# Variants of a nanobody designed against L-dopachrome isomerase

Target, L-dopachrome isomerase from Streptophytina: MPTLNLFTNIPVDAVTTSDILKDATKALSKIIGKPESYVMVVMHGGVPIVFAGTEAPAAFAEVISIGGLGQSVNAKLSSTIADILQTKLSIDSSRFYIKFFDSPRPFFGFNGTTF

Starting nanobody, numbered sequentially along the chain: QWQLVESGGGLVQAGGSLRLSCTASGFTVSTVWMGWYRQTAGNEREWVAFIDPEGDINYADSVEGRFTISRDNAKNTVYLQMNSLKPEDTAVYYCAAEGRDPGVGKMKEYWGQGTPVTVSS

In silico complex, binder last:
């Protein structure tokens, strides 16, 4: 159920996309404490982004989870995803926003029903 | 009714070891993911270790290399072997399970009552 939705204005080739998806899946699993089989990562490369009036490289992310979020977990997710983006795409952490969403079970659908 | 019962907590000196047990009833531990969590007063519950139905294991960074999760399917029990204990490991330890409950047709989360662990210096 941990879900990362990731947007960047950097065009991302298939190999780099696959690497980011794998690294982010491991990070969400390790930091939130849910099996990788419950983790979903969505990557949107090459989308228009303006941040602080400029189109310089930037990213936005959303993390959705049923529990497992909080002050320390969120800080570690923020720094870890920023590091992945810096390493793989050369996006500065100062141009990256990430938002965390704790979802009640009835507000998250799966397998034709809710959690 | 699905239940989890923890045991094995207690007082131990720093550097010592404890083994926690979590015995399940009403379901089979090998069919769901099982995990250990811990909580100190005034803080969020933090995950410690988990094992999934396929036997894949993971640990929180703070315990990796010191703690080992294992599963005994014959006893329907999950263990947490805690070695090289530190005062920072002092917490109430909870066993948890998440799996599909066929009676309600969706994922359900189950928790034990917790077993306190105190590590003295």
């Amino acid at each position: 159920m941990p879900t990362l939705n990731l947007f960047t204005n950097i065009p991302v080739d298939a190999v780099t996309t696959s690497d980011i998806l794998k690294d982010a899946t491991k990070a969400l699993s390790k930091i939130i404490g849910k099996p990788e089989s419950y983790v979903m990562v969505v990557m949107h490369g090459g989308v228009p982004i303006v941040f602080a009036g400029t189109e310089a490289p930037a990213a936005f992310a959303e993390v959705i989870s049923i529990g497992g979020l909080g002050q320390s977990v969120n800080a570690k997710l923020s720094s870890t995803i920023a590091d992945i983006l810096q390493t793989k795409l050369s996006i500065d952490s100062s141009r990256f926003y990430i938002k965390f969403f704790d979802s009640p079970r009835p507000f998250f659908g799966f397998n034709g029903t809710t959690f | 009714q699905w239940q989890l019962v923890e045991s094995g907590g207690g007082l131990v000196q720093a550097g010592g070891s404890l083994r926690l047990s979590c015995t399940a009833s009403g379901f089979t531990v090998s069919t769901v993911w099982m995990g250990w969590y811990r909580q100190t007063a005034g803080n969020e519950r933090e995950w410690v270790a988990f094992i999934d139905p396929e036997g894949d294991i993971n640990y929180a960074d703070s315990v990796e290399g010191r703690f080992t999760i294992s599963r005994d399917n014959a006893k329907n029990t999950v263990y947490l072997q805690m070695n090289s204990l530190k005062p920072e490991d002092t917490a109430v330890y909870y066993c948890a399970a998440e799996g599909r409950d066929p009676g309600v047709g969706k994922m359900k989360e189950y928790w034990g009552q917790g077993t306190p662990v105190t590590v003295s210096s």

All structures and outcomes below were computed, and none was tested experimentally.

## F50W

Under F50W, the interface was predicted to become weaker than in the starting design, which remained the current lead. Phe50, in the binder's CDR2, had rested against target Gly33, Lys34 and Pro35. The mutant could not be placed reliably, suggesting that this surface did not accommodate the larger indole.

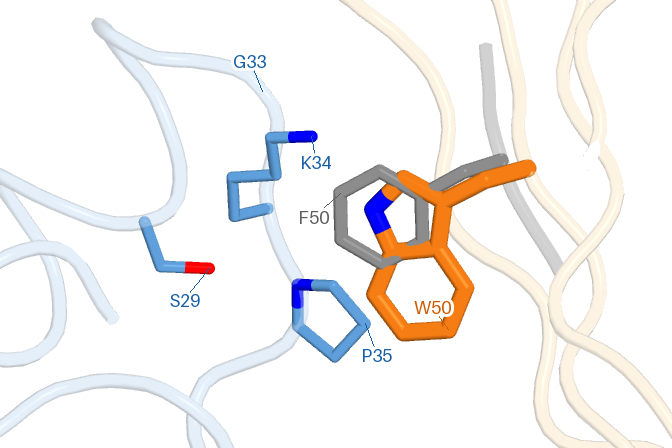
F50W near target Gly33, Lys34 and Pro35, with the old side chain gray, the new one orange and target residues blue. The close-ups each come from a single predicted structure, whose polar contacts are dashed; a bond that most other predictions lack is treated as absent in the text.

## N58G

The N58G mutant's predicted engagement with the target faded. Asn58 in CDR2 had hydrogen-bonded to target Lys30. Glycine has no side chain to supply that bond and may also have loosened the backbone; no dependable binding mode emerged.

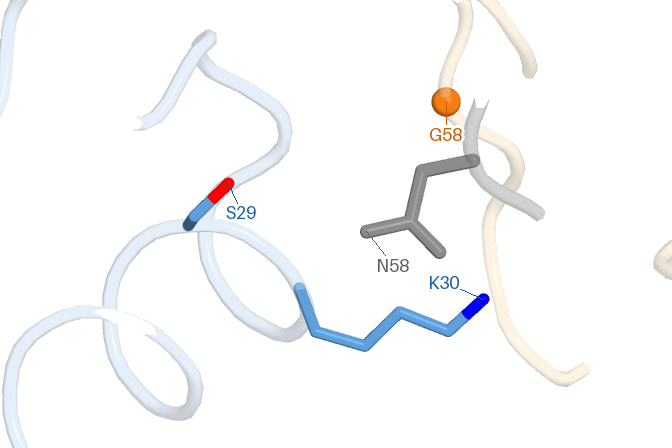
N58G beside target Ser29 and Lys30.

## G105H

Carrying G105H, the binder was impaired in predicted binding relative to the current lead. Gly105 in CDR3 had only grazed target Thr113, and the mutant's placement was uncertain. Histidine may have been too bulky, or the loop may have needed glycine's backbone freedom.

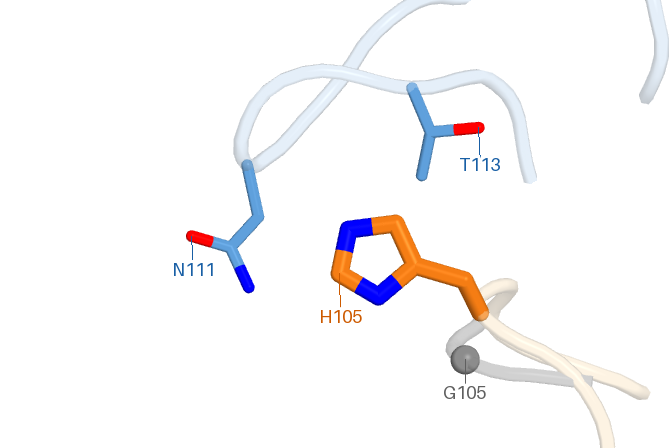
G105H with target Asn111 and Thr113.

## E98Y

Under E98Y, the modelled interface stayed about as strong, and the edit was not kept. Glu98 in CDR3 had formed salt bridges with target Lys34 and Arg105. In a shifted pose, tyrosine hydrogen-bonded to Lys34 and lay against Lys34, Pro35 and Tyr38.

The binder gained backbone hydrogen bonds from Gly99 and Lys108 to target Tyr38, and from Val104 to target Asn111. Its Phe50 lost contact with Lys34 and Pro35, and its Tyr59 backbone released target Lys30. Gains and losses apparently balanced.

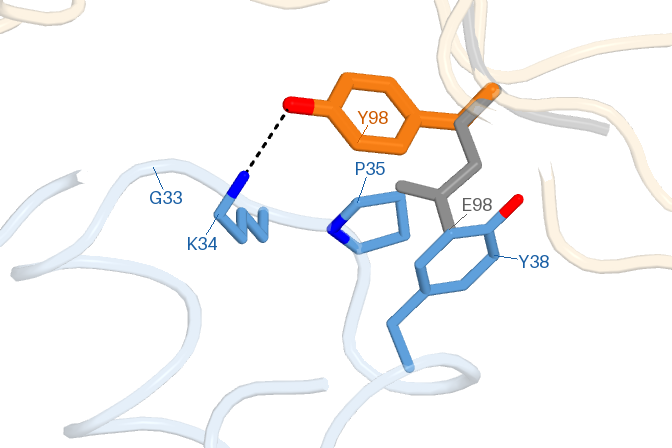
E98Y with target Lys34, Pro35 and Tyr38, the old binder laid onto the new pose.

## E109D

The E109D mutant was predicted to engage the target less well. Glu109 in CDR3 had formed a salt bridge with target Arg105. Aspartate keeps the charge but is one methylene shorter, so reach may have mattered, although the mutant's complex was too uncertain to confirm this.

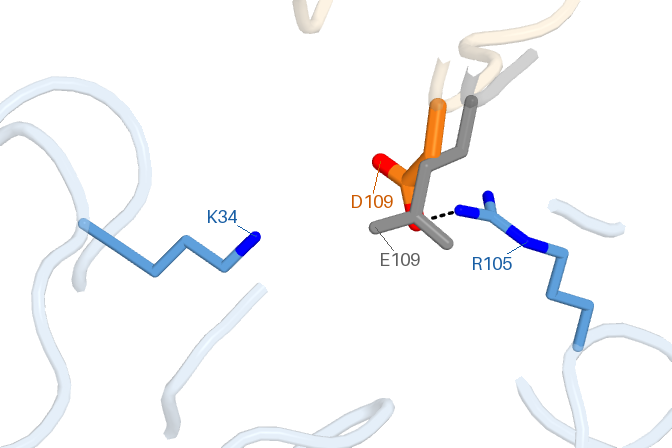
E109D near target Lys34 and Arg105.

## N58D

Carrying N58D, the binder was essentially unchanged in predicted binding, and Asn58 stayed. The hydrogen bond to target Lys30 became a salt bridge. Together with the glycine result, this suggested that a polar partner for Lys30 mattered more than its charge.

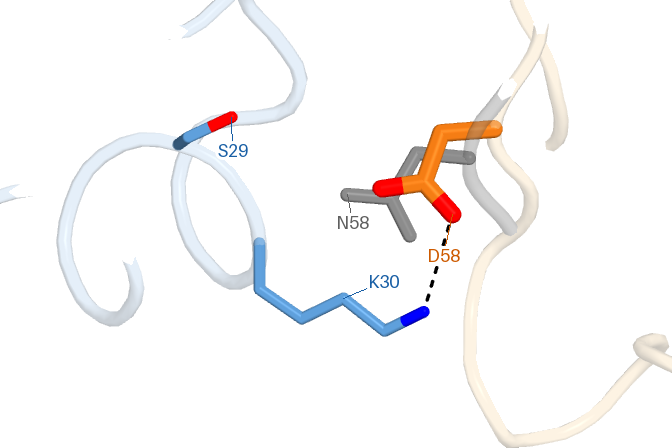
N58D beside target Ser29 and Lys30.

## D56E

Under D56E, the interface was predicted to become stronger, and this mutant became the current lead. Asp56 in CDR2 had made no consistent target contact, whereas glutamate brushed target Pro35 and Glu36. Its extra length may have helped, but such light contact explained little.

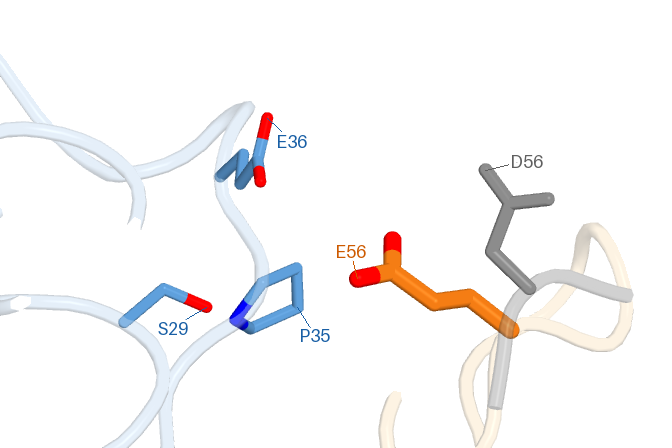
D56E with target Ser29, Pro35 and Glu36.

## E98V

The E98V mutant's computed engagement fell sharply, leaving no reliable pose. Valine could neither replace the salt bridges to target Lys34 and Arg105 nor offer a hydrogen bond as tyrosine had. The position seemed to need a side chain able to reach and pair with Lys34.

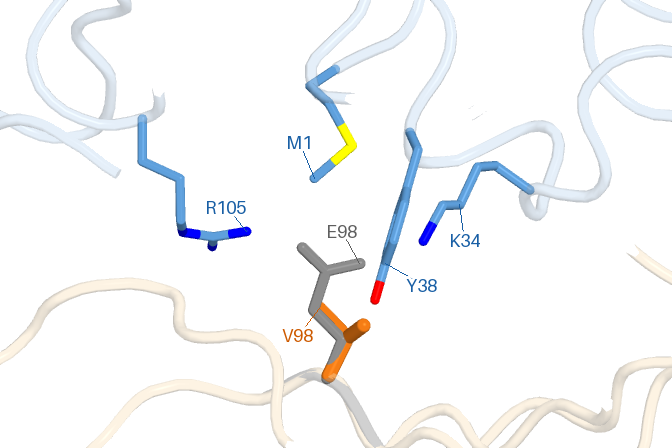
E98V laid onto the earlier design's pose, with target Met1, Lys34, Tyr38 and Arg105.

## E56Q

Carrying E56Q, the binder roughly matched the current lead in predicted binding, and Glu56 was retained. Glutamine did not maintain the faint contacts with target Pro35 and Glu36, so neither those contacts nor the negative charge appeared essential.

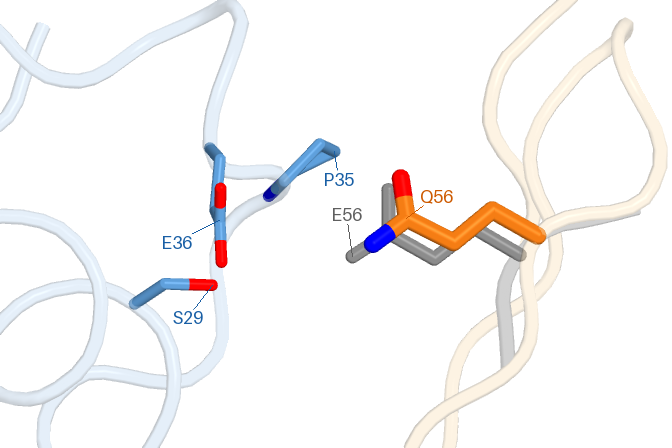
E56Q near target Ser29, Pro35 and Glu36.

## K108S

Under K108S, the predicted interface became much stronger, and the edit joined D56E in the current lead. Both lysine and serine at this CDR3 position only skimmed target Arg105, so the contacts did not explain the gain. Removing a positive charge near that arginine may have relieved repulsion.

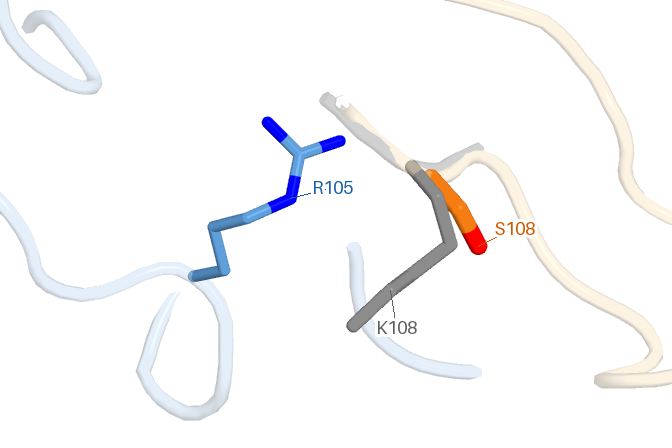
K108S beside target Arg105.

## K106I

The K106I mutant's modelled engagement faded markedly. In the current lead, Lys106 of CDR3 hydrogen-bonded to target Thr114 and the backbone of Phe115, and also lay against Phe115. Isoleucine, branched and lacking a polar tip, made only marginal contact with Thr113 and Thr114. Binder Met107 also lost its backbone bond to target Arg105 and its contact with Phe110, suggesting that Lys106 anchored this stretch of loop.

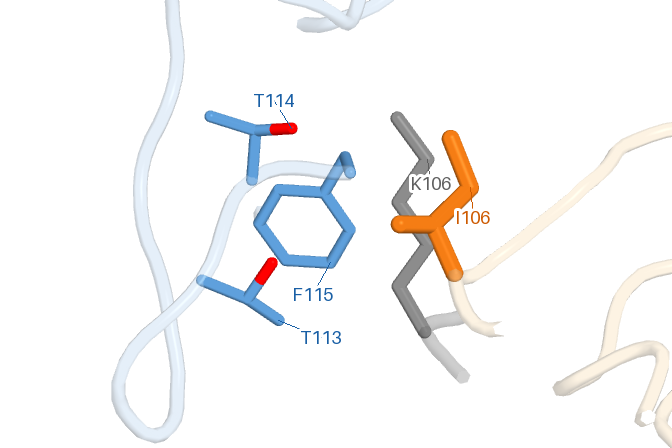
K106I with target Thr113, Thr114 and Phe115.

## M107D

Carrying M107D, the binder was impaired in predicted binding. This CDR3 residue kept its backbone hydrogen bond to target Arg105 and its contacts with Phe110 and Phe115, but a carboxylate probably suited those rings less well than methionine. In the framework, Trp47 lost a hydrogen bond to the target Ile31 backbone, and Asp61 lost a salt bridge with target Lys76.

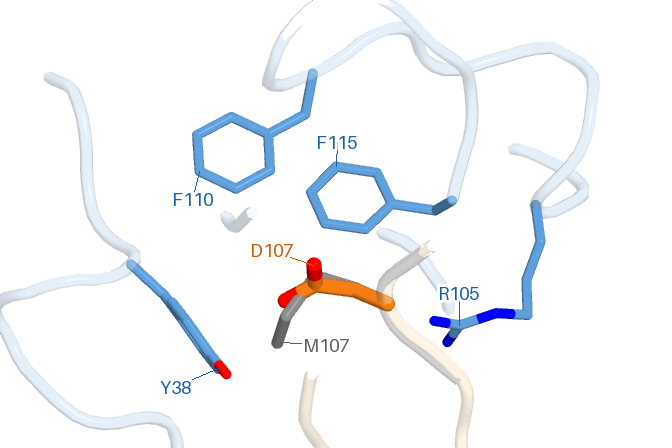
M107D among target Tyr38, Arg105, Phe110 and Phe115.

## E56R

Under E56R, the computed interface became weaker. Glu56 rested on target Pro35 in the current lead, whereas arginine found no lasting partner. Because glutamine had been tolerated without steady contact, arginine's bulk or positive charge was a likelier cause than the lost contact.

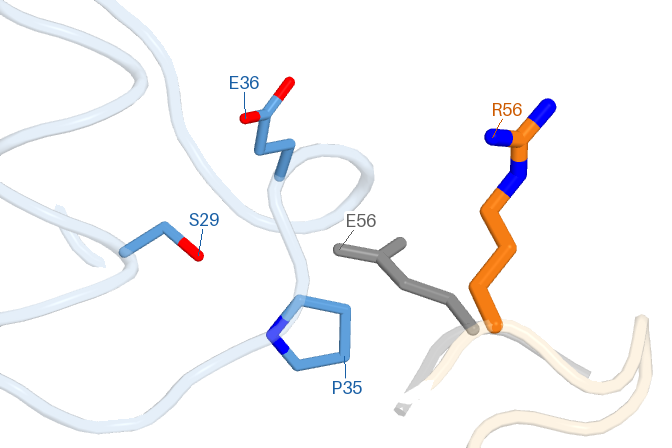
E56R with target Ser29, Pro35 and Glu36.

## F50R

The F50R mutant's predicted engagement dropped steeply, and its position on the target was unresolved. The edit removed the ring covering target Gly33, Lys34 and Pro35 and probably brought a positive charge near Lys34. As with tryptophan, the result pointed to a close fit for phenylalanine.

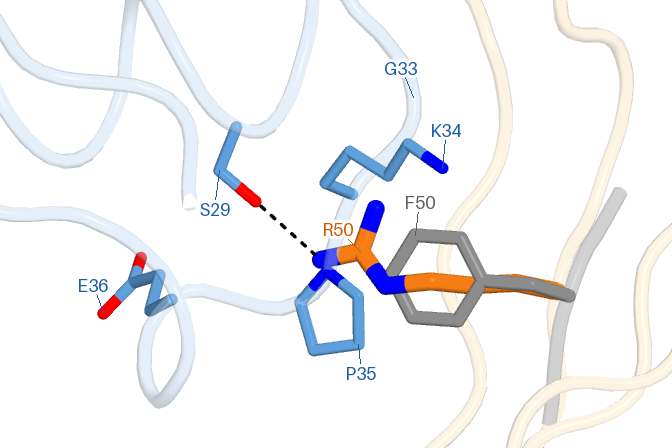
F50R near target Gly33, Lys34, Pro35 and Glu36.

## E98R

Carrying E98R, the binder was severely impaired in predicted binding, with no trustworthy pose. Reversing the charge presumably turned the attraction to target Lys34 and Arg105 into repulsion.

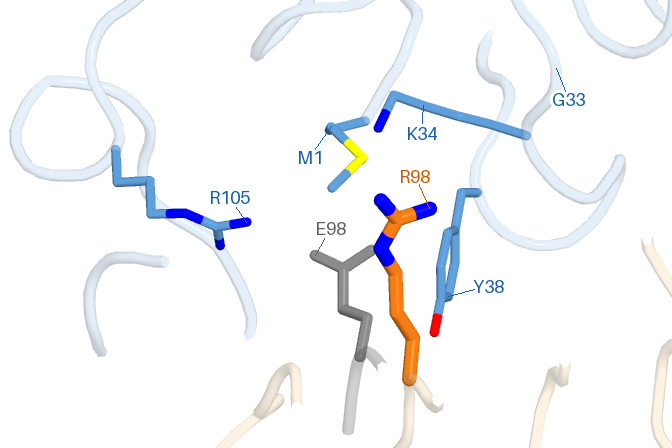
E98R with target Met1, Lys34, Tyr38 and Arg105.

## M107R

Under M107R, the modelled interface became much weaker, and the complex was poorly defined. Methionine had nestled against target Phe110 and Phe115 while its backbone bonded to Arg105. Like aspartate, arginine introduced charge at an aromatic patch, and repulsion from Arg105 may have added to the cost.

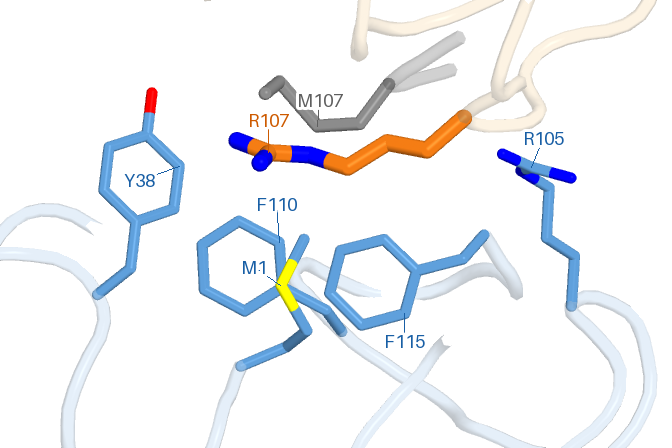
M107R among target Tyr38, Arg105, Phe110 and Phe115.

## W33V

The W33V mutant's predicted engagement intensified, and it became the current lead. Valine in CDR1 kept tryptophan's contacts with target Pro35 and Tyr38. Binder Glu98 gained contact with Tyr38, while Glu56 came close to the like-charged target Glu36. Binder Trp47 lost its hydrogen bonds to the target backbone at Lys30 and Ile31, along with its contact with Ile32. The smaller side chain may have let the binder settle differently, but these mixed changes gave no clear explanation.

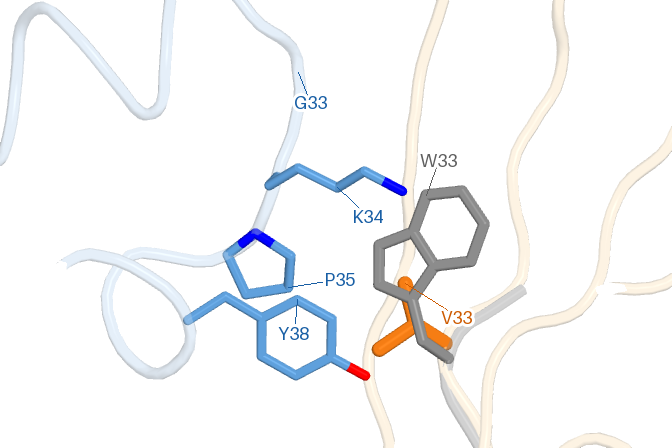
W33V with target Gly33, Lys34, Pro35 and Tyr38.

## W33V, D56E and K108S together

The best design carried W33V, D56E and K108S. Its interface was modelled with confidence, and its predicted binding was far better than that of the start.

Final sequence: QWQLVESGGGLVQAGGSLRLSCTASGFTVSTVVMGWYRQTAGNEREWVAFIDPEGEINYADSVEGRFTISRDNAKNTVYLQMNSLKPEDTAVYYCAAEGRDPGVGKMSEYWGQGTPVTVSS

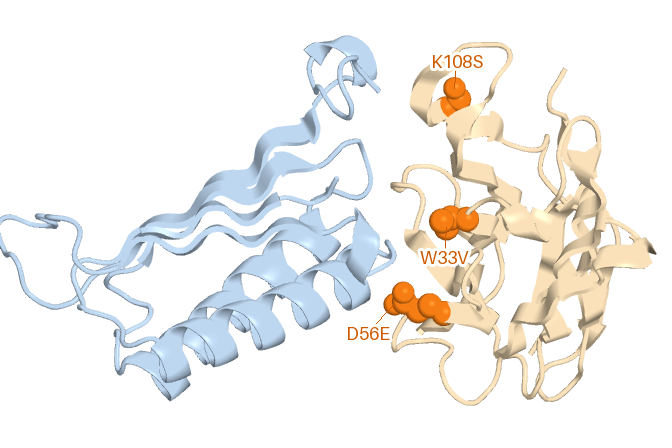
The whole final complex, with the target pale blue, the binder pale orange and the side chains changed by W33V, D56E and K108S as orange spheres.

The predictions favored acidic and polar partners for the target's basic residues. In the final design, binder Asn58, Asp61, Glu64 and the Tyr59 backbone engaged target Lys30, and aspartate had served about as well at 58. Binder Glu98 bridged target Lys34 and Arg105, with tyrosine the only tolerated replacement of those tried. Binder Glu109, preferred over aspartate, paired with Arg105 at the start and Lys34 at the end.

Nonpolar surfaces favored side chains of matching size and character: binder Phe50 over target Gly33 to Pro35, the compact Val33 against target Pro35 and Tyr38, and Met107 among target Tyr38, Phe110 and Phe115. At the binder's margins, the preferences were serine at 108 and glutamate or glutamine at 56.

The predictions argued against arginine at binder positions 50, 56, 98 and 107, aspartate at 107, extra bulk at 50 or 105, and loss of the polar group at 58, 98 or 106. Positive charge was not uniformly disfavored, however: binder Lys106, which hydrogen-bonded to the end of the target chain, was strongly preferred over isoleucine.